# Designing a minibinder against a zinc-finger protein

The target was a zinc-finger domain-containing protein from Moraxellaceae.

Target sequence: MPLKKIPRHLATHLTLSCEQATKNISMSHEVTLPKSTQLRLKLHRMLCKECEQFYQNDKELSRIIDAHKQQ

Starting binder: SEEVRRLLEELARRGMSPSTIAFINYLYEAMEELIEEAESEEDAERIRRESLSFIPFAAEEILRTGKFKPNISRFAESYKLRARRVIERVLRP

Here is the predicted structure of the unmutated complex.
């Protein structure tokens, strides 16, 4: 039960901060992220609903850009 | 600008959330920043033309799908940066 609610500072040791996660999501459109960073980002998104929503929002923005350019 | 204000007010009447409207406003702010940074009047005109084509299109897509749900209060700086990157990507060939 306590293990399902990981403290923030333990998450920092195992994953990225929310600021780092959102920055890496944005950067992934311009550069290929290192595989270790990709894994840490995935783990962070599993633990943080707000960063997962940021990721989904970013995917929707990318779709909208592509849709506009294909008109 | 008055045209931008009227669009944002209409989006609010159509049910767009305040957070999403704030993001649309970030897109317009990014356009103005890029226009001010432009090295020629020709580039500034292109930036304005392309951005004014994109931003209303994006607002309509956001309303249509309902999938874009930003949390501006939590991630304001990240979404502000994202808005600028979006306009920059729109401007790329």
């Amino acid at each position: 039960m306590p293990l399902k609610k990981i403290p923030r500072h333990l998450a920092t040791h195992l994953t990225l901060s929310c600021e780092q996660a959102t920055k890496n999501i944005s950067m992934s459109h311009e550069v290929t992220l290192p595989k270790s960073t990709q894994l840490r980002l995935k783990l962070h998104r599993m633990l943080c609903k707000e960063c997962e929503q940021f990721y989904q929002n970013d995917k929707e923005l990318s779709r909208i850009i592509d849709a506009h350019k294909q008109q | 600008s008055e045209e931008v204000r009227r669009l944002l007010e209409e989006l609010a009447r159509r049910g767009m959330s305040p957070s999403t409207i704030a993001f649309i406003n970030y897109l317009y702010e990014a356009m103005e920043e890029l226009i001010e940074e432009a090295e020629s009047e020709e580039d500034a005109e292109r930036i304005r033309r392309e951005s004014l084509s994109f931003i209303p299109f994006a607002a309509e897509e956001i309303l249509r799908t309902g999938k874009f749900k930003p949390n501006i209060s939590r991630f304001a700086e990240s979404y502000k940066l994202r808005a600028r990157r979006v306009i920059e990507r729109v401007l790329r060939p």

All structures and binding effects described here were predicted by computation, not measured in a laboratory.

## Trial 1

The first substitution was R to K at binder position 82, where arginine had hydrogen-bonded to target H29 and formed a salt bridge with target D58. Relative to the starting design, predicted affinity stayed at baseline, and the change was not kept. Lysine preserved the salt bridge and exchanged H29 for target S26, F54 and L61, apparently an even trade.

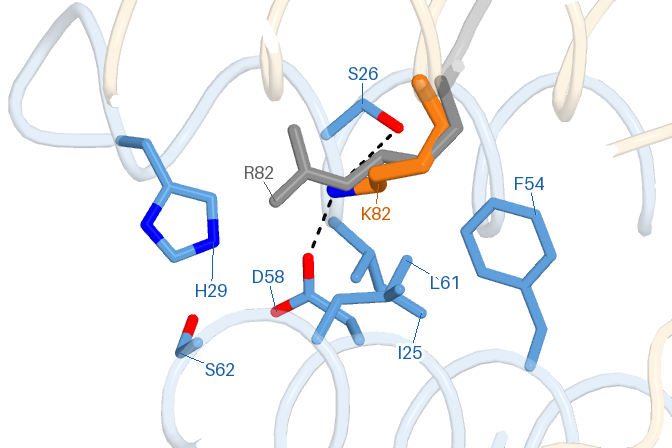
R to K at position 82 near target S26, H29 and D58, with the old side chain gray, the new one orange and target residues blue. These views use one predicted model apiece and draw its polar contacts as dashes; the discussion ignores those that don't recur across predictions.

## Trial 2

This trial combined F to Y at position 23, E to D at 61, P to Y at 70 and R to Y at 74. On the target, F23 had touched L61, E61 had met R63 and I64, P70 had grazed N57, and R74 had rested against E50. Predicted affinity held steady, and none was retained. The new residues kept those partners, which probably explained the tolerance, although binder D61 also approached the like-charged target E60.

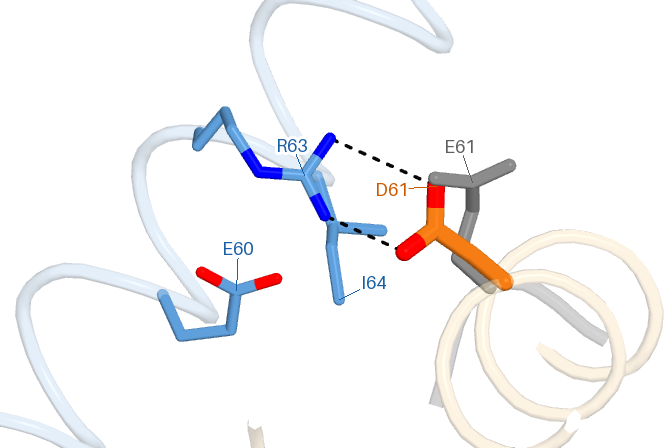
E to D at position 61 near target E60, R63 and I64.

## Trial 3

The substitution K to H at position 67 altered a loop residue lying against target E60. The computed effect was inconsequential, so lysine stayed. Histidine made the same contact, suggesting that a full positive charge was unnecessary there.

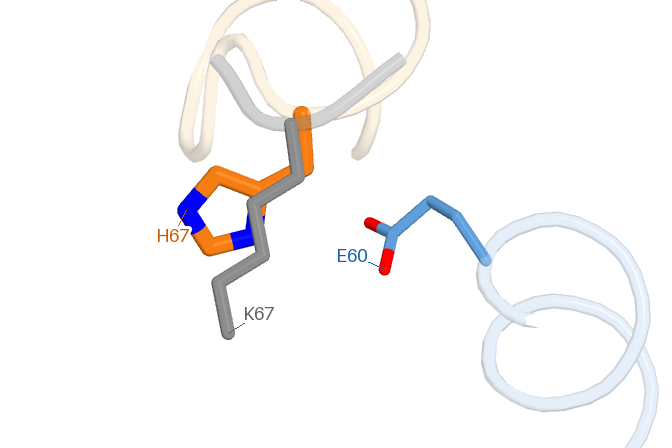
K to H at position 67 beside target E60.

## Trial 4

The substitutions were F to T at position 23, F to Y at 54, S to E at 78 and V to P at 86. Binder F23, F54 and V86 had together covered target L61, I64, I65 and H68, while S78 had hydrogen-bonded to target T22. The model suggested that the combination severely hindered recognition, and it was discarded. No reliable bound arrangement emerged. Proline might have disrupted binder helix 4, but no substitution could be blamed individually.

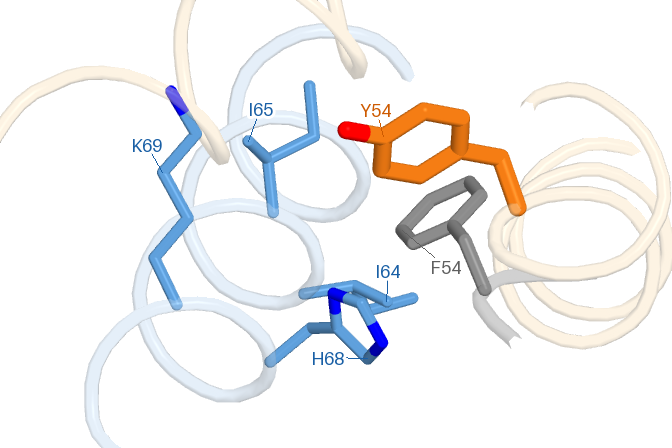
F to Y at position 54, overlaid on the earlier pose near target I64, I65 and H68.

## Trial 5

Next came F to L at position 75, whose ring had contacted target C18, T22, E50 and F54. Against the best design so far, expected affinity was about unchanged, and phenylalanine stayed. Leucine reached only target E50 and F54, so a smaller hydrophobic group seemed sufficient in this loop.

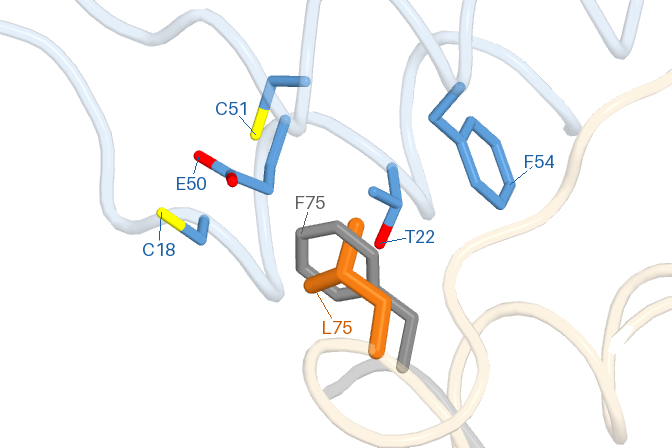
F to L at position 75 near target C18, T22, E50 and F54.

## Trial 6

This variant carried F to Y at position 68, S to N at 78, V to I at 86 and V to L at 90. F68 had touched target N57 and L61, S78 target T22 and F54, and both valines target I65. Modelled affinity remained level, and the variant was set aside. Positions 68, 78 and 86 kept their partners, plausibly because their chemistry changed little, while binder L90 made no lasting contact.

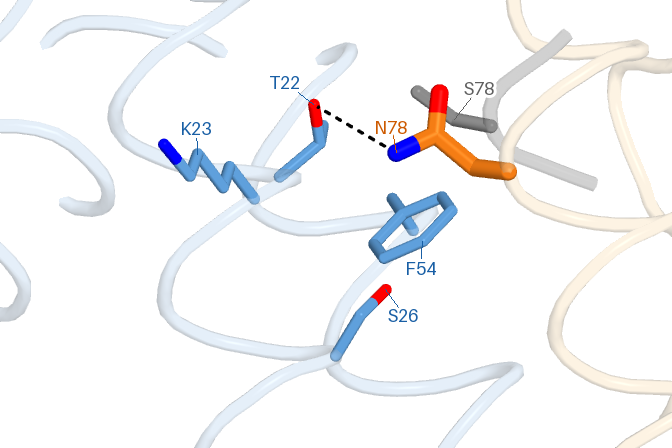
S to N at position 78 near target T22 and F54.

## Trial 7

The substitutions were F to N at position 57, K to H at 67, F to I at 75 and V to D at 90. F57 had spanned target I64, A67, H68 and Q71, while K67 met target E60, F75 the patch around target T22, and V90 target I65. The computed verdict was strongly detrimental, and all were rejected. The binder could not be placed reliably. Since H67 and another aliphatic residue at 75 had been tolerated, the likelier cause was putting polar N57 and charged D90 against hydrophobic surface.

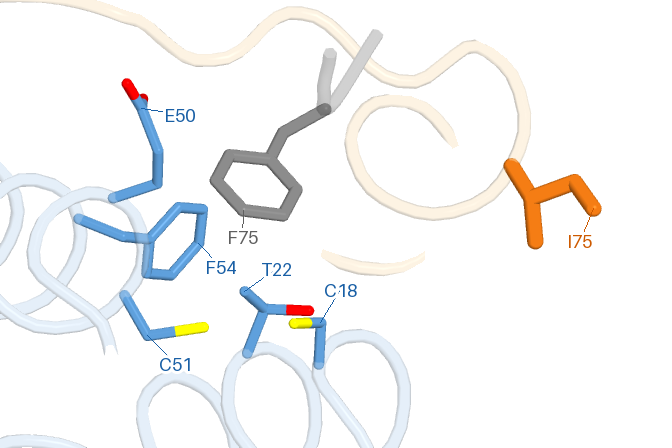
F to I at position 75, overlaid on the earlier pose near target C18, T22 and F54.

## Trial 8

This trial joined R to H at position 64, F to W at both 68 and 75, and R to K at 82. On the target, R64 had approached R63, F68 had touched N57 and L61, F75 the T22 patch, and R82 H29 and D58. The model suggested little effect on recognition, so the starting design remained. Both tryptophans kept most of the earlier packing, implying room for larger rings. Binder H64 removed a like-charge pairing without evident benefit to the combination.

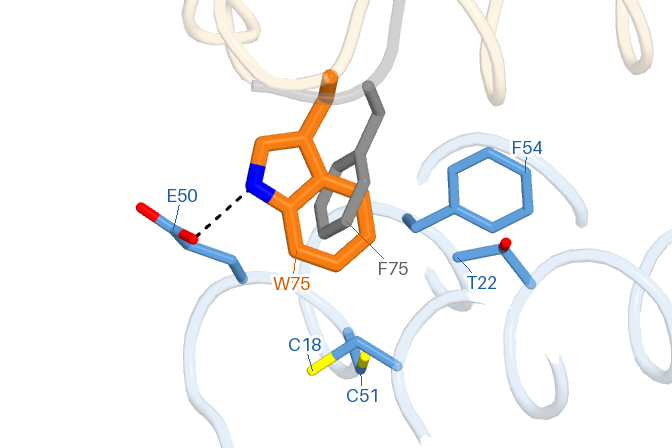
F to W at position 75 near target C18, T22, E50 and C51.

## Trial 9

The substitution R to D at position 74 reversed the charge of a loop residue resting on target E50. It raised predicted affinity over the baseline, and this variant became the best design so far. Aspartate still touched E50 despite their shared charge. Nearby, binder K69 gained a backbone hydrogen bond to target Q53, while binder N71 met Q53 and shifted its hydrogen bond to the backbone of target E50. Better seating of the loop may have outweighed the repulsion.

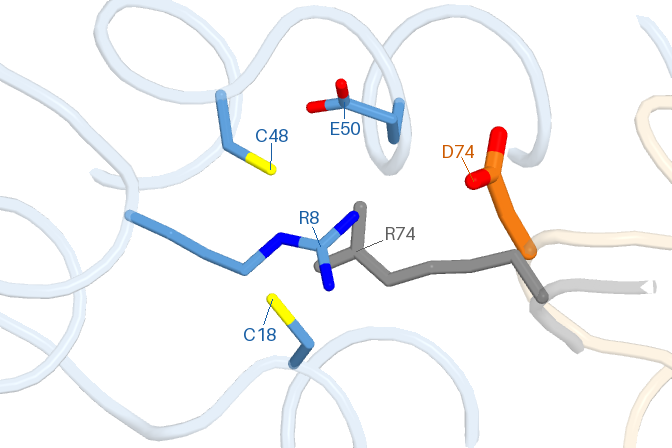
R to D at position 74 near target R8, C18 and E50.

## Trial 10

The same neighbor of target E50 changed again, from D to K at position 74. Predicted affinity went down, and aspartate stayed. Lysine formed a salt bridge with E50, but the loop contacts gained in trial 9 disappeared. The loop's fit seemed to matter more than this charge pair.

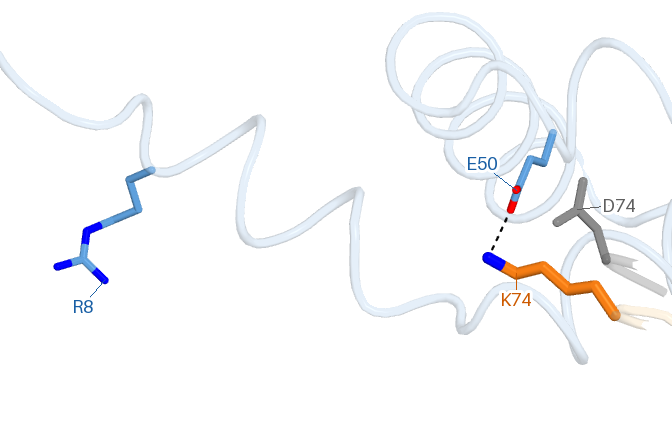
D to K at position 74 near target R8 and E50.

## Trial 11

The substitution A to G at position 59 altered a helix 3 residue with no persistent target contact. The computed effect was detrimental, and alanine was retained. Glycine made no such contact either, but its flexibility may have destabilized the helix, whose other residues lay against the target.

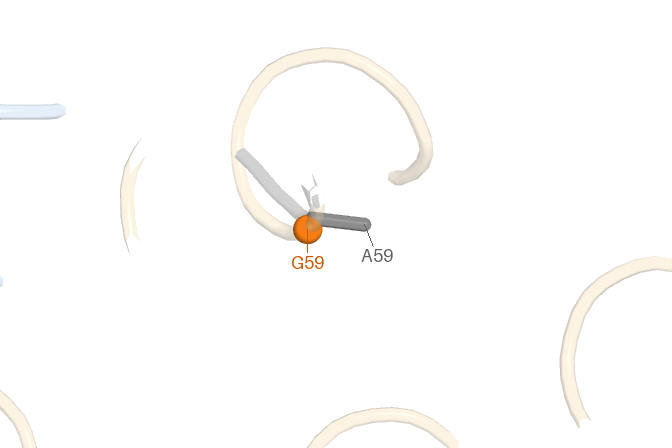
A to G at position 59, with no target residue close enough to draw.

## Trial 12

Next came Y to F at position 79, where tyrosine had leaned on target F54 and hydrogen-bonded to target N57. The model suggested that this hindered recognition, so tyrosine stayed. Phenylalanine lost the packing as well as the bond, hinting that the hydroxyl had held the ring in place.

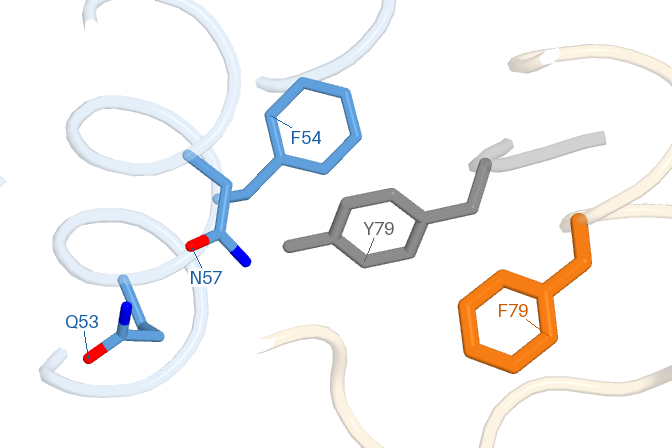
Y to F at position 79 near target Q53, F54 and N57.

## Trial 13

The substitutions were Y to F at position 26, D to R at 74, Y to D at 79 and R to Q at 82. Y26 had lacked a stable partner, while D74 met target E50, Y79 target F54 and N57, and R82 target H29 and D58. Expected affinity roughly matched that of the best design so far, which was kept. Binder D79 only brushed target F54, and the loop contacts from trial 9 vanished, but Q82 settled against target F54 and L61. Gains and losses may have cancelled.

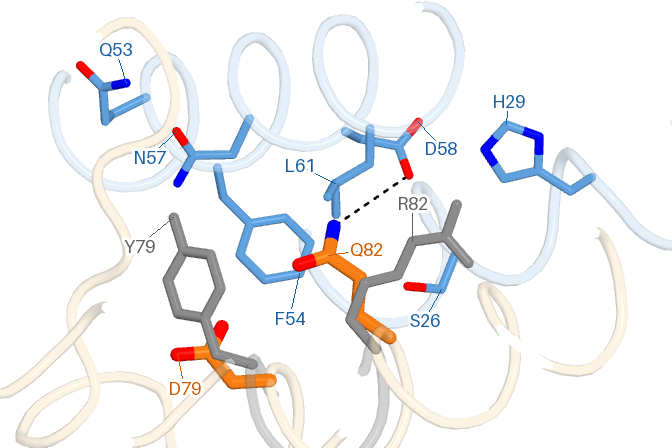
R to Q at position 82 and Y to D at 79 near target F54, N57, D58 and L61.

## Trial 14

This variant combined F to Q at position 54, F to S at 68, R to W at 89 and R to H at 92. The phenylalanines had covered a stretch including target L61, I64 and I65. Both arginines had made backbone hydrogen bonds with target K69, and R92 had paired with target E30. Predicted affinity fell sharply, and the variant was dropped. No dependable complex was obtained, though losing aromatic cover over hydrophobic surface was a plausible cause.

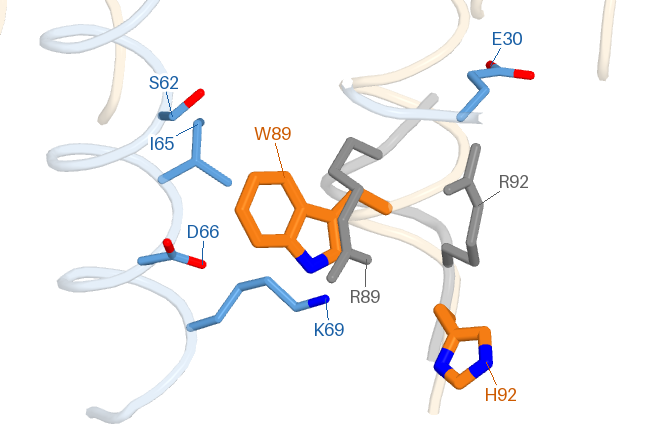
R to W at position 89 and R to H at 92 near target E30, I65 and K69.

## Trial 15

The substitutions were E to P at position 2, P to L at 56, R to Q at 82 and R to I at 85. Only R82 had consistently engaged the target, at H29 and D58. The computed verdict was beneficial, and all were carried forward. Binder I85 lay against target S26, M27 and E30, Q82 against target F54 and L61, and binder L81 gained contact with target S26. Broader packing along helix 4 probably helped, even though the loop contacts from trial 9 were lost. Binder P2 and L56 stayed off the target, but removing proline might have steadied helix 3. No single contribution was isolated.

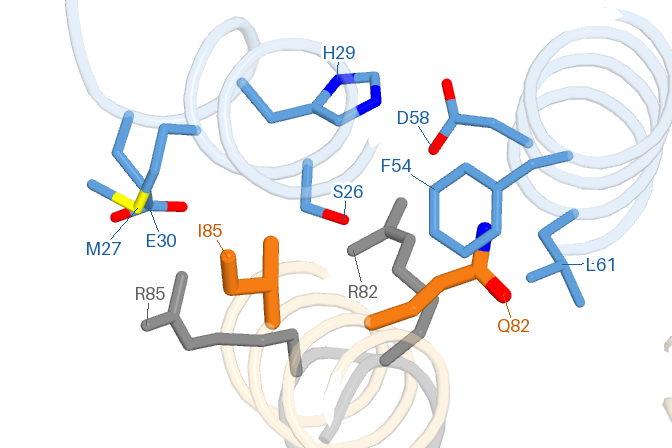
R to Q at position 82 and R to I at 85 near target S26, M27, E30, F54 and L61.

## Trial 16

This trial combined F to Y at position 57, I to Y at 85, R to I at 89 and V to W at 90. On the target, F57 had covered I64, A67, H68 and Q71, I85 the M27 patch, and V90 I65, while R89 had hydrogen-bonded to H29 and S62. The model suggested poorer recognition, and none was kept. Binder Y85 held its partners and W90 added some, but I89 lost the side-chain hydrogen bonds, Y57 covered less, and binder S53 and F54 released target H68. The added bulk may have displaced helix 3.

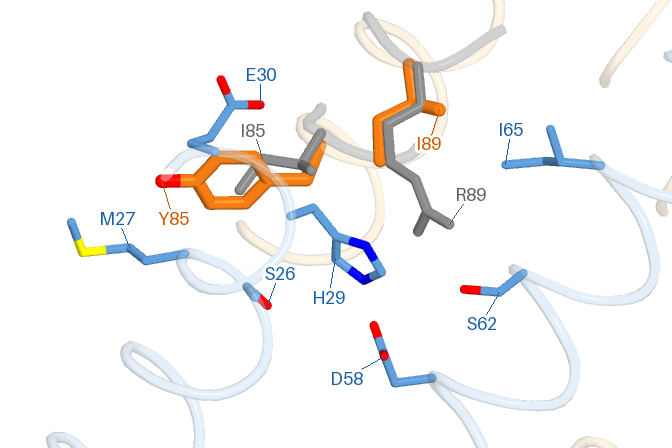
R to I at position 89 and I to Y at 85 near target M27, H29, S62 and I65.

## The resulting design and what the predictions favored

The overall best came from trial 15 and was predicted to bind far better than the start. It carried E to P at position 2, P to L at 56, R to D at 74, R to Q at 82 and R to I at 85.

Final binder: SPEVRRLLEELARRGMSPSTIAFINYLYEAMEELIEEAESEEDAERIRRESLSFILFAAEEILRTGKFKPNISDFAESYKLQARIVIERVLRP

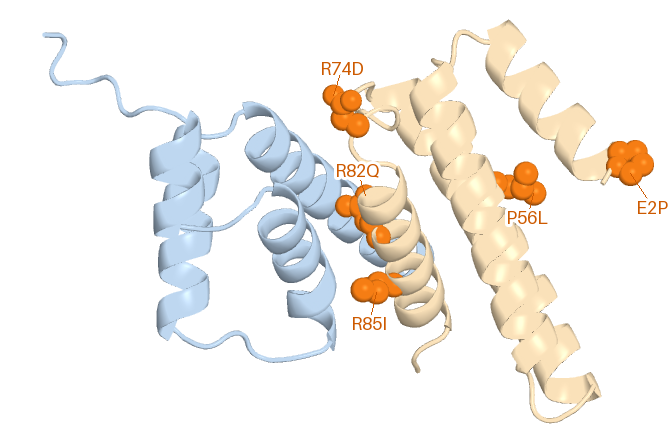
The final complex, with the target pale blue, the binder pale orange and side chains differing from the start as orange spheres.

The predictions favored hydrophobic cover over target L61, I64 and I65, supplied by aromatic binder residues 23, 54, 57 and 68 and valines 86 and 90. Around this core, binder S53, T65, S78, Y79 and R89 provided hydrogen bonds, with tyrosine preferred over phenylalanine at 79. Position 75 accepted hydrophobic side chains of different sizes. Neutral glutamine at 82 and hydrophobic isoleucine at 85 were favored as part of a group, and aspartate at 74 outperformed arginine and lysine despite the nearby target E50.

The predictions argued against glycine at 59, and against combinations that crowded the end of helix 4 while removing R89. They weighed most heavily against combinations that put proline into that helix or replaced the binder's hydrophobic interface residues with polar or charged ones.